# Designing an antibody against the SWIRM domain of rice SWI3C

The target is the SWIRM domain of the SWI3C homolog from Oryza sativa subsp. japonica, a subunit of the SWI/SNF chromatin-remodelling complex. The site spans helices and neighbouring loops, and the binder is an antibody Fv.

Target sequence: HVVPKHSDWFSPGIVHRLERQVVPQFFSGKSPGNTPEKYMLLRNKVIAKYLENPSKRLAFAECQGLVANTAELYDLSRIVRFLDTWGIINYLASGSVHRG

Starting design: VH: QITLKESGPTLVKPTQTLTLTCTFSGFSLSTRWVSVSWIRQPPGKALEWLALIKYDDEKYNNPSLKSRLTVTKDTSKNQVVLTMTNMDPVDTATYYCARSYFTYKFDYWGQGTLVTVSS VL: DIQMTQSPSSLSTSVGDRVTITCRASQGIFGLIAWYQQKPGKAPKLLIYELDVLYSGVASRFSGSGSGTDFTFTISSLQPEDVATYFCQQHKSFPLTFGQGTKLEIK

In silico complex, binder last:
């Protein structure tokens, strides 16, 4: 698994400043049940799911089972889009294993 | 297909140093967020994590074993080596190497090697 | 260090029954828990990680849940091949630590 150079800031154990703008309610202290730790767990579930088979693109539809209710689906979609946009997931998926 | 295999002595005398080698295939320890751990299990007892080495050469040892542990890697040979000093009969266990990827759950394990520490 | 206290230590039940095993962490682990199955003479096999994510190829009758310090592993309908010892593991912080195990048998 490879990430682009502009995503070298990412670390599994840290919530970077750039991430706080993706789902800001997790970092406000004003939304019960929405904490930086819950964000990090959900983010890491998405990445770990992708890394089970990184040759295949992971789409939002395949991640929907990672949350229990529809209120969480919006946050999940923003997290998946952010990770995809930064190439933390899917960076090399389209071009790799199944060319034969 | 990902495999790991432990190799080294099966009988060690008290005070001796144990050296175990984990040889793996199907992944590289140069891959970002990959790590390999050593984990032991005394007969009939719980698993105990011993040490971990990451793709970027960062290392972590279980503090309960103080400075007895050294872990190193040879990425070109797909090997991780554990050295454990001053062996004692209580260290008798099956020793496993295991891979983690991204977060520290162990998705692939070697078959394990029983190391007996006895006079 | 985060201690993982697993209960019960052993459990005997019938094929088709619902099985529940619990782990309590000595401090919050933010859902960073994994569950393993170990059969005699074999290495552990990862079933569930990050609280409730089913590892690829693992049967859907296995599930995980919990929050804070209290976590539950469930087999919805016990099958004969599920006879094994089950362990939890926290993966939040070093040292990584395991529960003591639950030996599951069929009556």

Numbering is sequential along each chain rather than following an antibody scheme. Every structure and binding outcome here is computed, and nothing is measured.

At the start, heavy F102 in CDR-H3 lies against target F10, P12, N44, I47, A48 and L51, sharing this largely nonpolar patch with heavy W33. Heavy R32 forms a salt bridge with target D8, light D52 forms another with target K45, and light Y49 hydrogen-bonds to target E52.

## 1. What does heavy T103Y do?

The mutant is predicted to bind more weakly than the start and is dropped. In CDR-H3, threonine only grazes target N44, whereas tyrosine hydrogen-bonds to it and reaches target P12. These added contacts do not explain the setback.

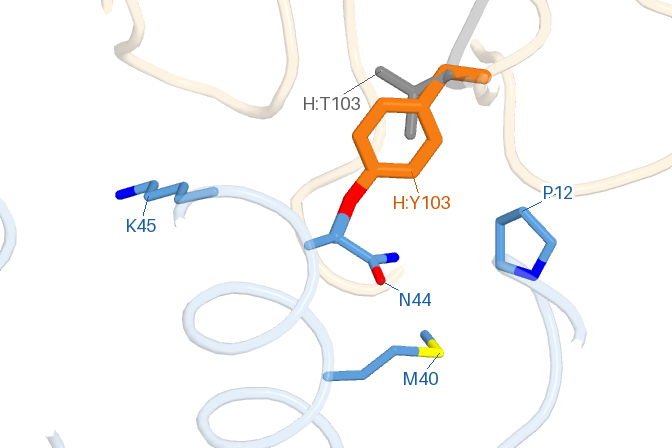
Heavy T103Y is shown with the old side chain gray, the new one orange, and target P12, M40, N44 and K45 blue. Here and below, any dashes link polar atoms that lie close in one sampled model; the discussion ignores those that don't recur across predictions.

## 2. How do heavy R32V and heavy K105I fare together?

Predicted binding is about the same, so the start remains the running best. Valine in CDR-H1 keeps the contact with target V3 but gives up the salt bridge to target D8. Isoleucine in CDR-H3 loses a faint contact with target A48. Heavy W33 gains target V3, I47 and I88, so the salt bridge may be either dispensable or compensated for.

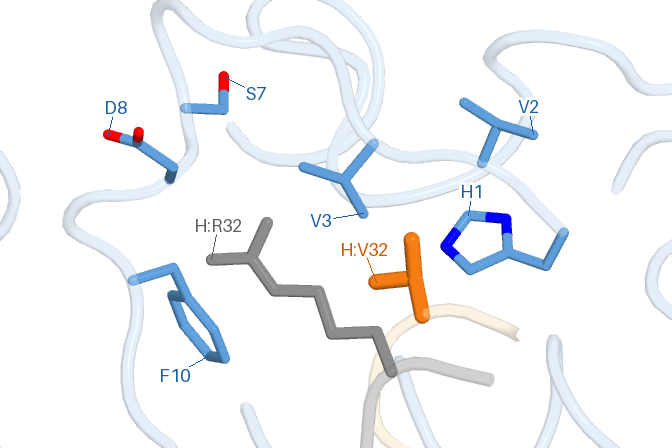
Heavy R32V is shown near target V3, S7, D8 and F10.

## 3. What follows from light Y55R?

Predicted binding is stronger, and this becomes the running best. The CDR-L2 tyrosine has no steady target contact, while arginine just reaches target E52. That glutamate also gains a hydrogen bond from light S56 and packing from light Y49. A nearby positive charge plausibly helps settle the loop around it.

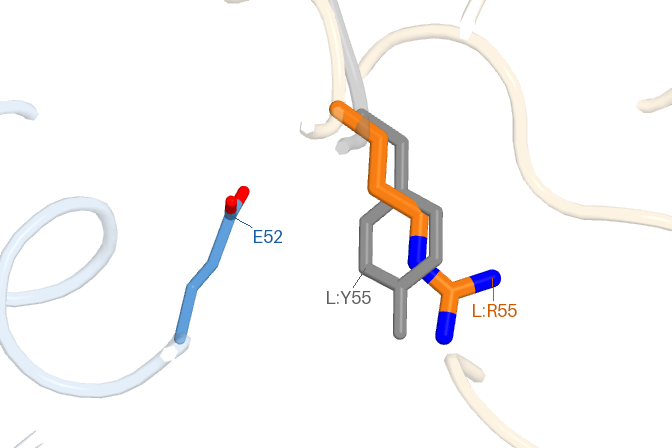
Light Y55R is shown beside target E52.

## 4. What happens with light R55Q and light F94Y?

The predicted effect is strongly negative, and neither is kept. Glutamine loses the glancing contact with target E52, while neither CDR-L3 ring steadily touches the target. The pose shifts, taking heavy W33 off target P12 and L51, and heavy Y101 off target L51. Losing the positive charge may contribute, but the substitutions cannot be separated.

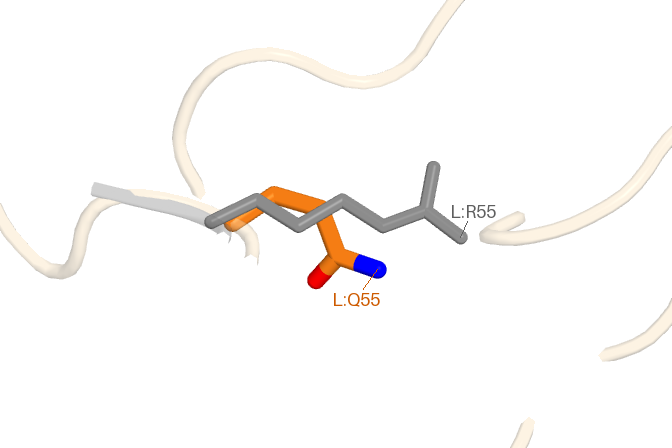
Light R55Q is shown with the old binder laid onto the new pose and no target residue close enough to draw.

## 5. What about heavy F102Y with light R55N?

This mutant is expected to be a far weaker binder and is discarded. It adds a hydroxyl to the ring in the nonpolar patch and removes the positive charge near target E52. The complex cannot be modelled reliably, so contacts cannot show which change matters.

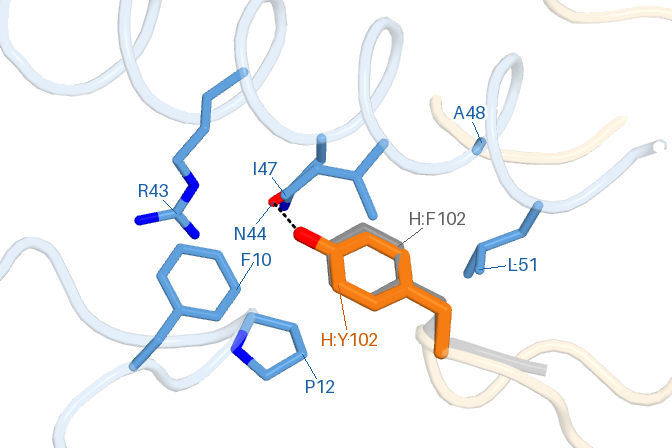
Heavy F102Y is shown with target F10, P12, N44, I47, A48 and L51.

## 6. How does light V53S affect the design?

Predicted binding is much weaker, so valine stays. In CDR-L2 it rests against target K45 and L66, whereas serine merely brushes the lysine. The small polar side chain probably covers the leucine and the lysine's hydrocarbon stem poorly. Heavy W33 and heavy F102 also lose contacts, and gains in CDR-L1 evidently fail to compensate.

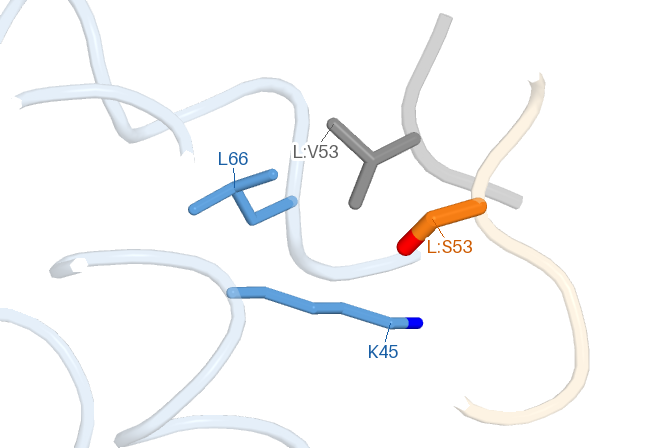
Light V53S is shown beside target K45 and L66.

## 7. What comes of heavy Y101R and light I33L?

The mutant is predicted to bind more tightly, and both substitutions join the running best. Arginine in CDR-H3 lies against target L51, as tyrosine does, and light position 33 in CDR-L1 has no steady target contact in either form. The contacts neither explain the gain nor assign it to one substitution.

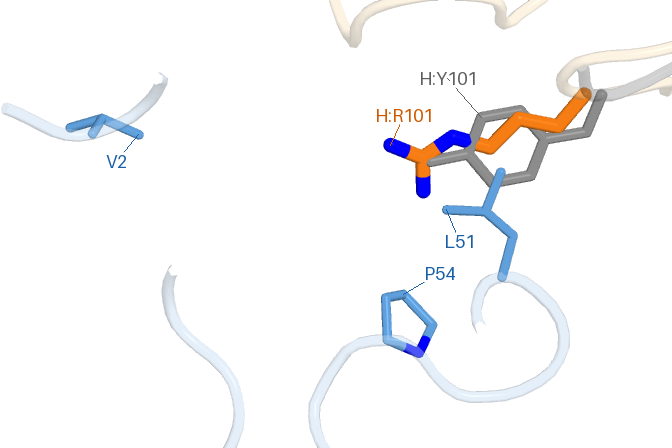
Heavy Y101R is shown near target V2, L51 and P54.

## 8. What do light L32Q and light E50W do together?

The predicted effect is negative, and the pair is set aside. Glutamine in CDR-L1 loses a marginal contact with target L41. In CDR-L2, glutamate lies against target K45, while tryptophan also covers target L41 and N44. Its bulk, or the loss of negative charge beside the lysine, might outweigh that coverage, though neither substitution is tested alone.

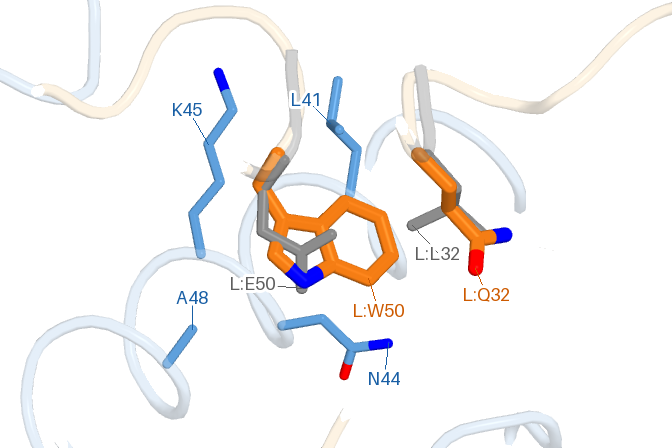
Light E50W and light L32Q are shown with target L41, N44, K45 and A48.

## 9. How about light E50Y with light S56H?

Predicted binding is essentially unchanged, and the running best stands. Tyrosine extends the contact with target K45 to target L41, N44 and A48. Histidine, also in CDR-L2, retains the backbone hydrogen bond to target E52 but loses the one from serine's side chain. CDR-H1 gains contacts while light F30 leaves target E37, so gains and losses may cancel.

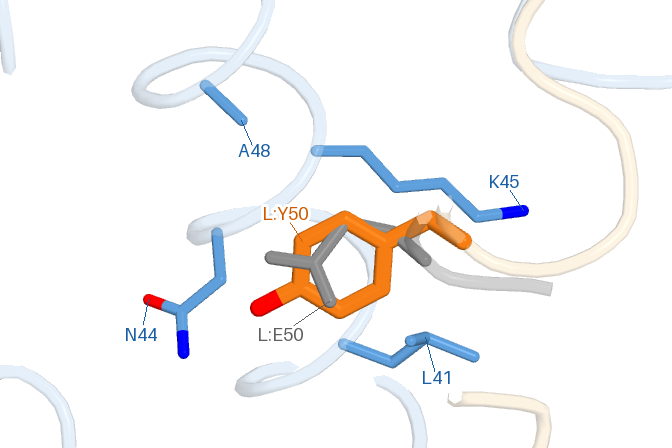
Light E50Y is shown with target L41, N44, K45 and A48.

## 10. What results from heavy S30D and light L32Q?

This mutant is expected to be a stronger binder and becomes the running best. Heavy position 30 in CDR-H1 has no steady target contact before or after. Light position 32 trades a faint contact with target L41 for one with target M40, which hardly explains the gain. Glutamine's presence here does point toward tryptophan as the liability in mutant 8.

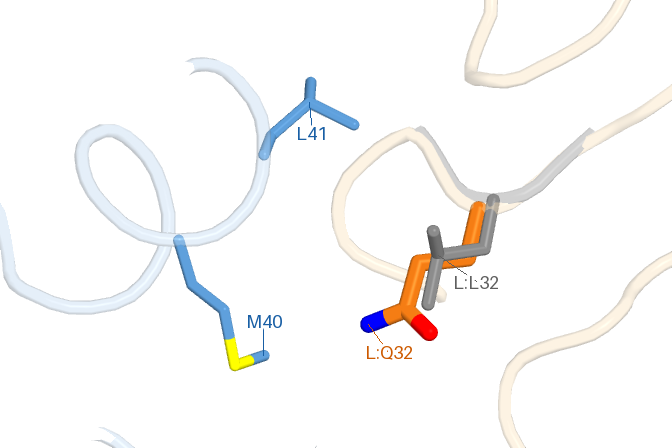
Light L32Q is shown near target M40 and L41.

## 11. What difference does light F30I make?

It makes no clear difference to predicted binding and is not adopted. Isoleucine in CDR-L1 keeps the contact with target E37 and adds target M40, while heavy W33 loses target P12. An aromatic ring appears unnecessary at this light-chain position.

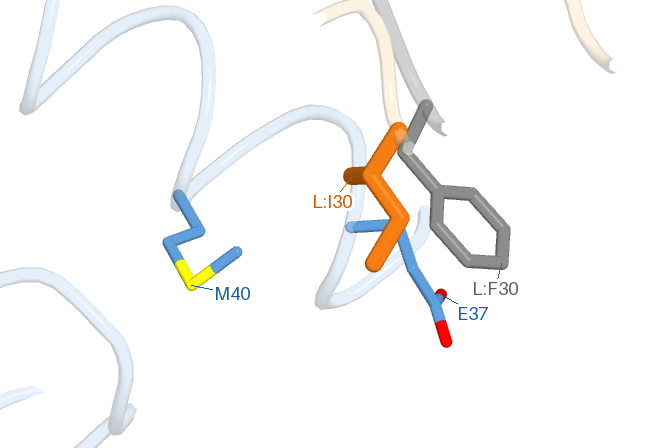
Light F30I is shown beside target E37 and M40.

## 12. How does heavy F102Y fare with light R55K?

The predicted effect is neutral, and neither is carried forward. Tyrosine keeps phenylalanine's contacts and adds a hydrogen bond to target N44. Lysine skims target E52 like arginine, although light S56 loses its side-chain hydrogen bond there. Since tyrosine fits here, mutant 5 more likely suffers from its uncharged asparagine at light position 55.

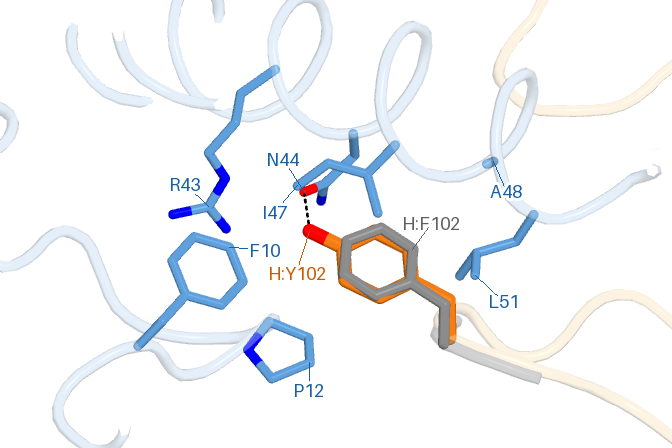
Heavy F102Y is shown among target F10, P12, N44, I47, A48 and L51.

## 13. What happens with heavy D30S and light K92R?

Predicted binding stays about level, leaving the running best in place. Neither position, in CDR-H1 or CDR-L3, steadily contacts the target in either form, though heavy R32 slips off target V3. Restoring serine at no evident cost hints that light L32Q matters more in mutant 10, but the accompanying substitution leaves this uncertain.

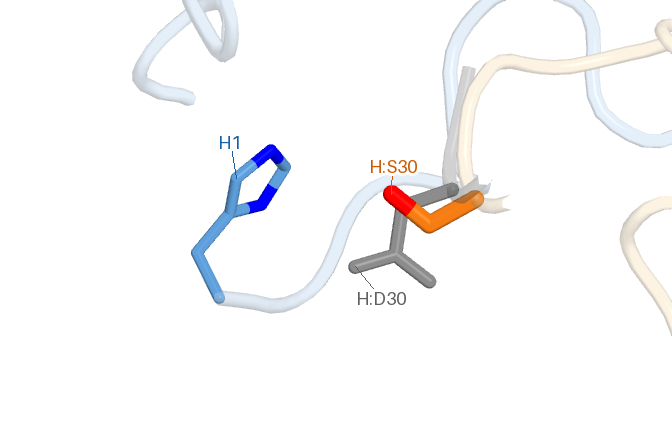
Heavy D30S is shown near target H1.

## 14. What do heavy R101I and light L54Y bring?

The mutant is predicted to bind far more weakly and is rejected. Isoleucine preserves the contact with target L51, and tyrosine in CDR-L2 grazes target E52 as leucine does. Light S56 loses its backbone hydrogen bond to that glutamate. This could reflect a disturbed CDR-L2, but a branched residue in CDR-H3 might also be responsible.

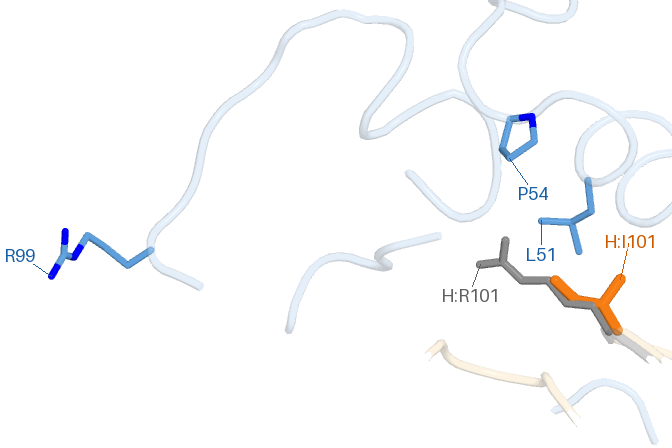
Heavy R101I is shown with target L51, P54 and R99.

## 15. What follows from heavy R101F and light Y49M?

The mutant is expected to bind about as tightly as the running best, which is retained. Phenylalanine keeps target L51 and adds target H1 and R99, while heavy F27 and heavy S28 reach target G100. Methionine in the light framework still meets target A48 and E52 but lacks tyrosine's hydrogen bond. Heavy F102, light V53 and light S56 also lose contacts, perhaps offsetting the gains.

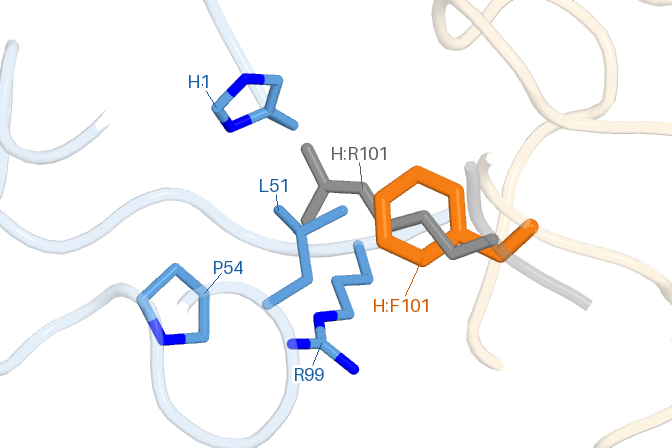
Heavy R101F is shown with target H1, L51, P54 and R99.

## Which design comes out best?

Mutant 10 is the overall best, carrying heavy S30D and Y101R with light L32Q, I33L and Y55R. It is predicted to bind far more tightly than the start, and its interface is modelled with confidence.

Final design: VH: QITLKESGPTLVKPTQTLTLTCTFSGFSLDTRWVSVSWIRQPPGKALEWLALIKYDDEKYNNPSLKSRLTVTKDTSKNQVVLTMTNMDPVDTATYYCARSRFTYKFDYWGQGTLVTVSS VL: DIQMTQSPSSLSTSVGDRVTITCRASQGIFGQLAWYQQKPGKAPKLLIYELDVLRSGVASRFSGSGSGTDFTFTISSLQPEDVATYFCQQHKSFPLTFGQGTKLEIK

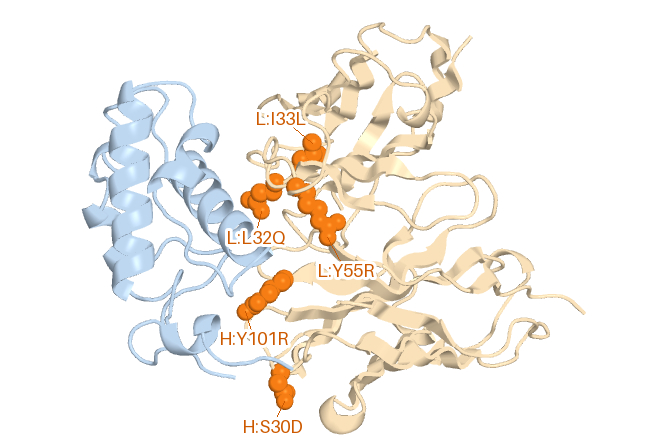
The whole final complex is shown with the target pale blue, the binder pale orange, and side chains that differ from the start as orange spheres.

## What does this target want from a binder?

The predictions favor a design with aromatic side chains, heavy W33 and heavy F102, over the patch around target F10, P12 and L51. The tryptophan is never varied, and tyrosine can stand in for the phenylalanine. Heavy position 101 also meets target L51, with arginine or phenylalanine in the better designs.

Around target K45, they favor nonpolar light V53, which also reaches target L66. Acidic light E50 and light D52 lie alongside, the latter forming a salt bridge. Near target E52, they appear to favor arginine or lysine at light position 55, with hydrogen bonds from light Y49 and light S56.

The predictions argue against serine at light position 53, tyrosine at heavy position 103, and heavy R101I combined with light L54Y. Less directly, they disfavor neutral amides at light position 55 and tryptophan at light position 50. Extra contacts from a larger side chain do not by themselves bring stronger predicted binding.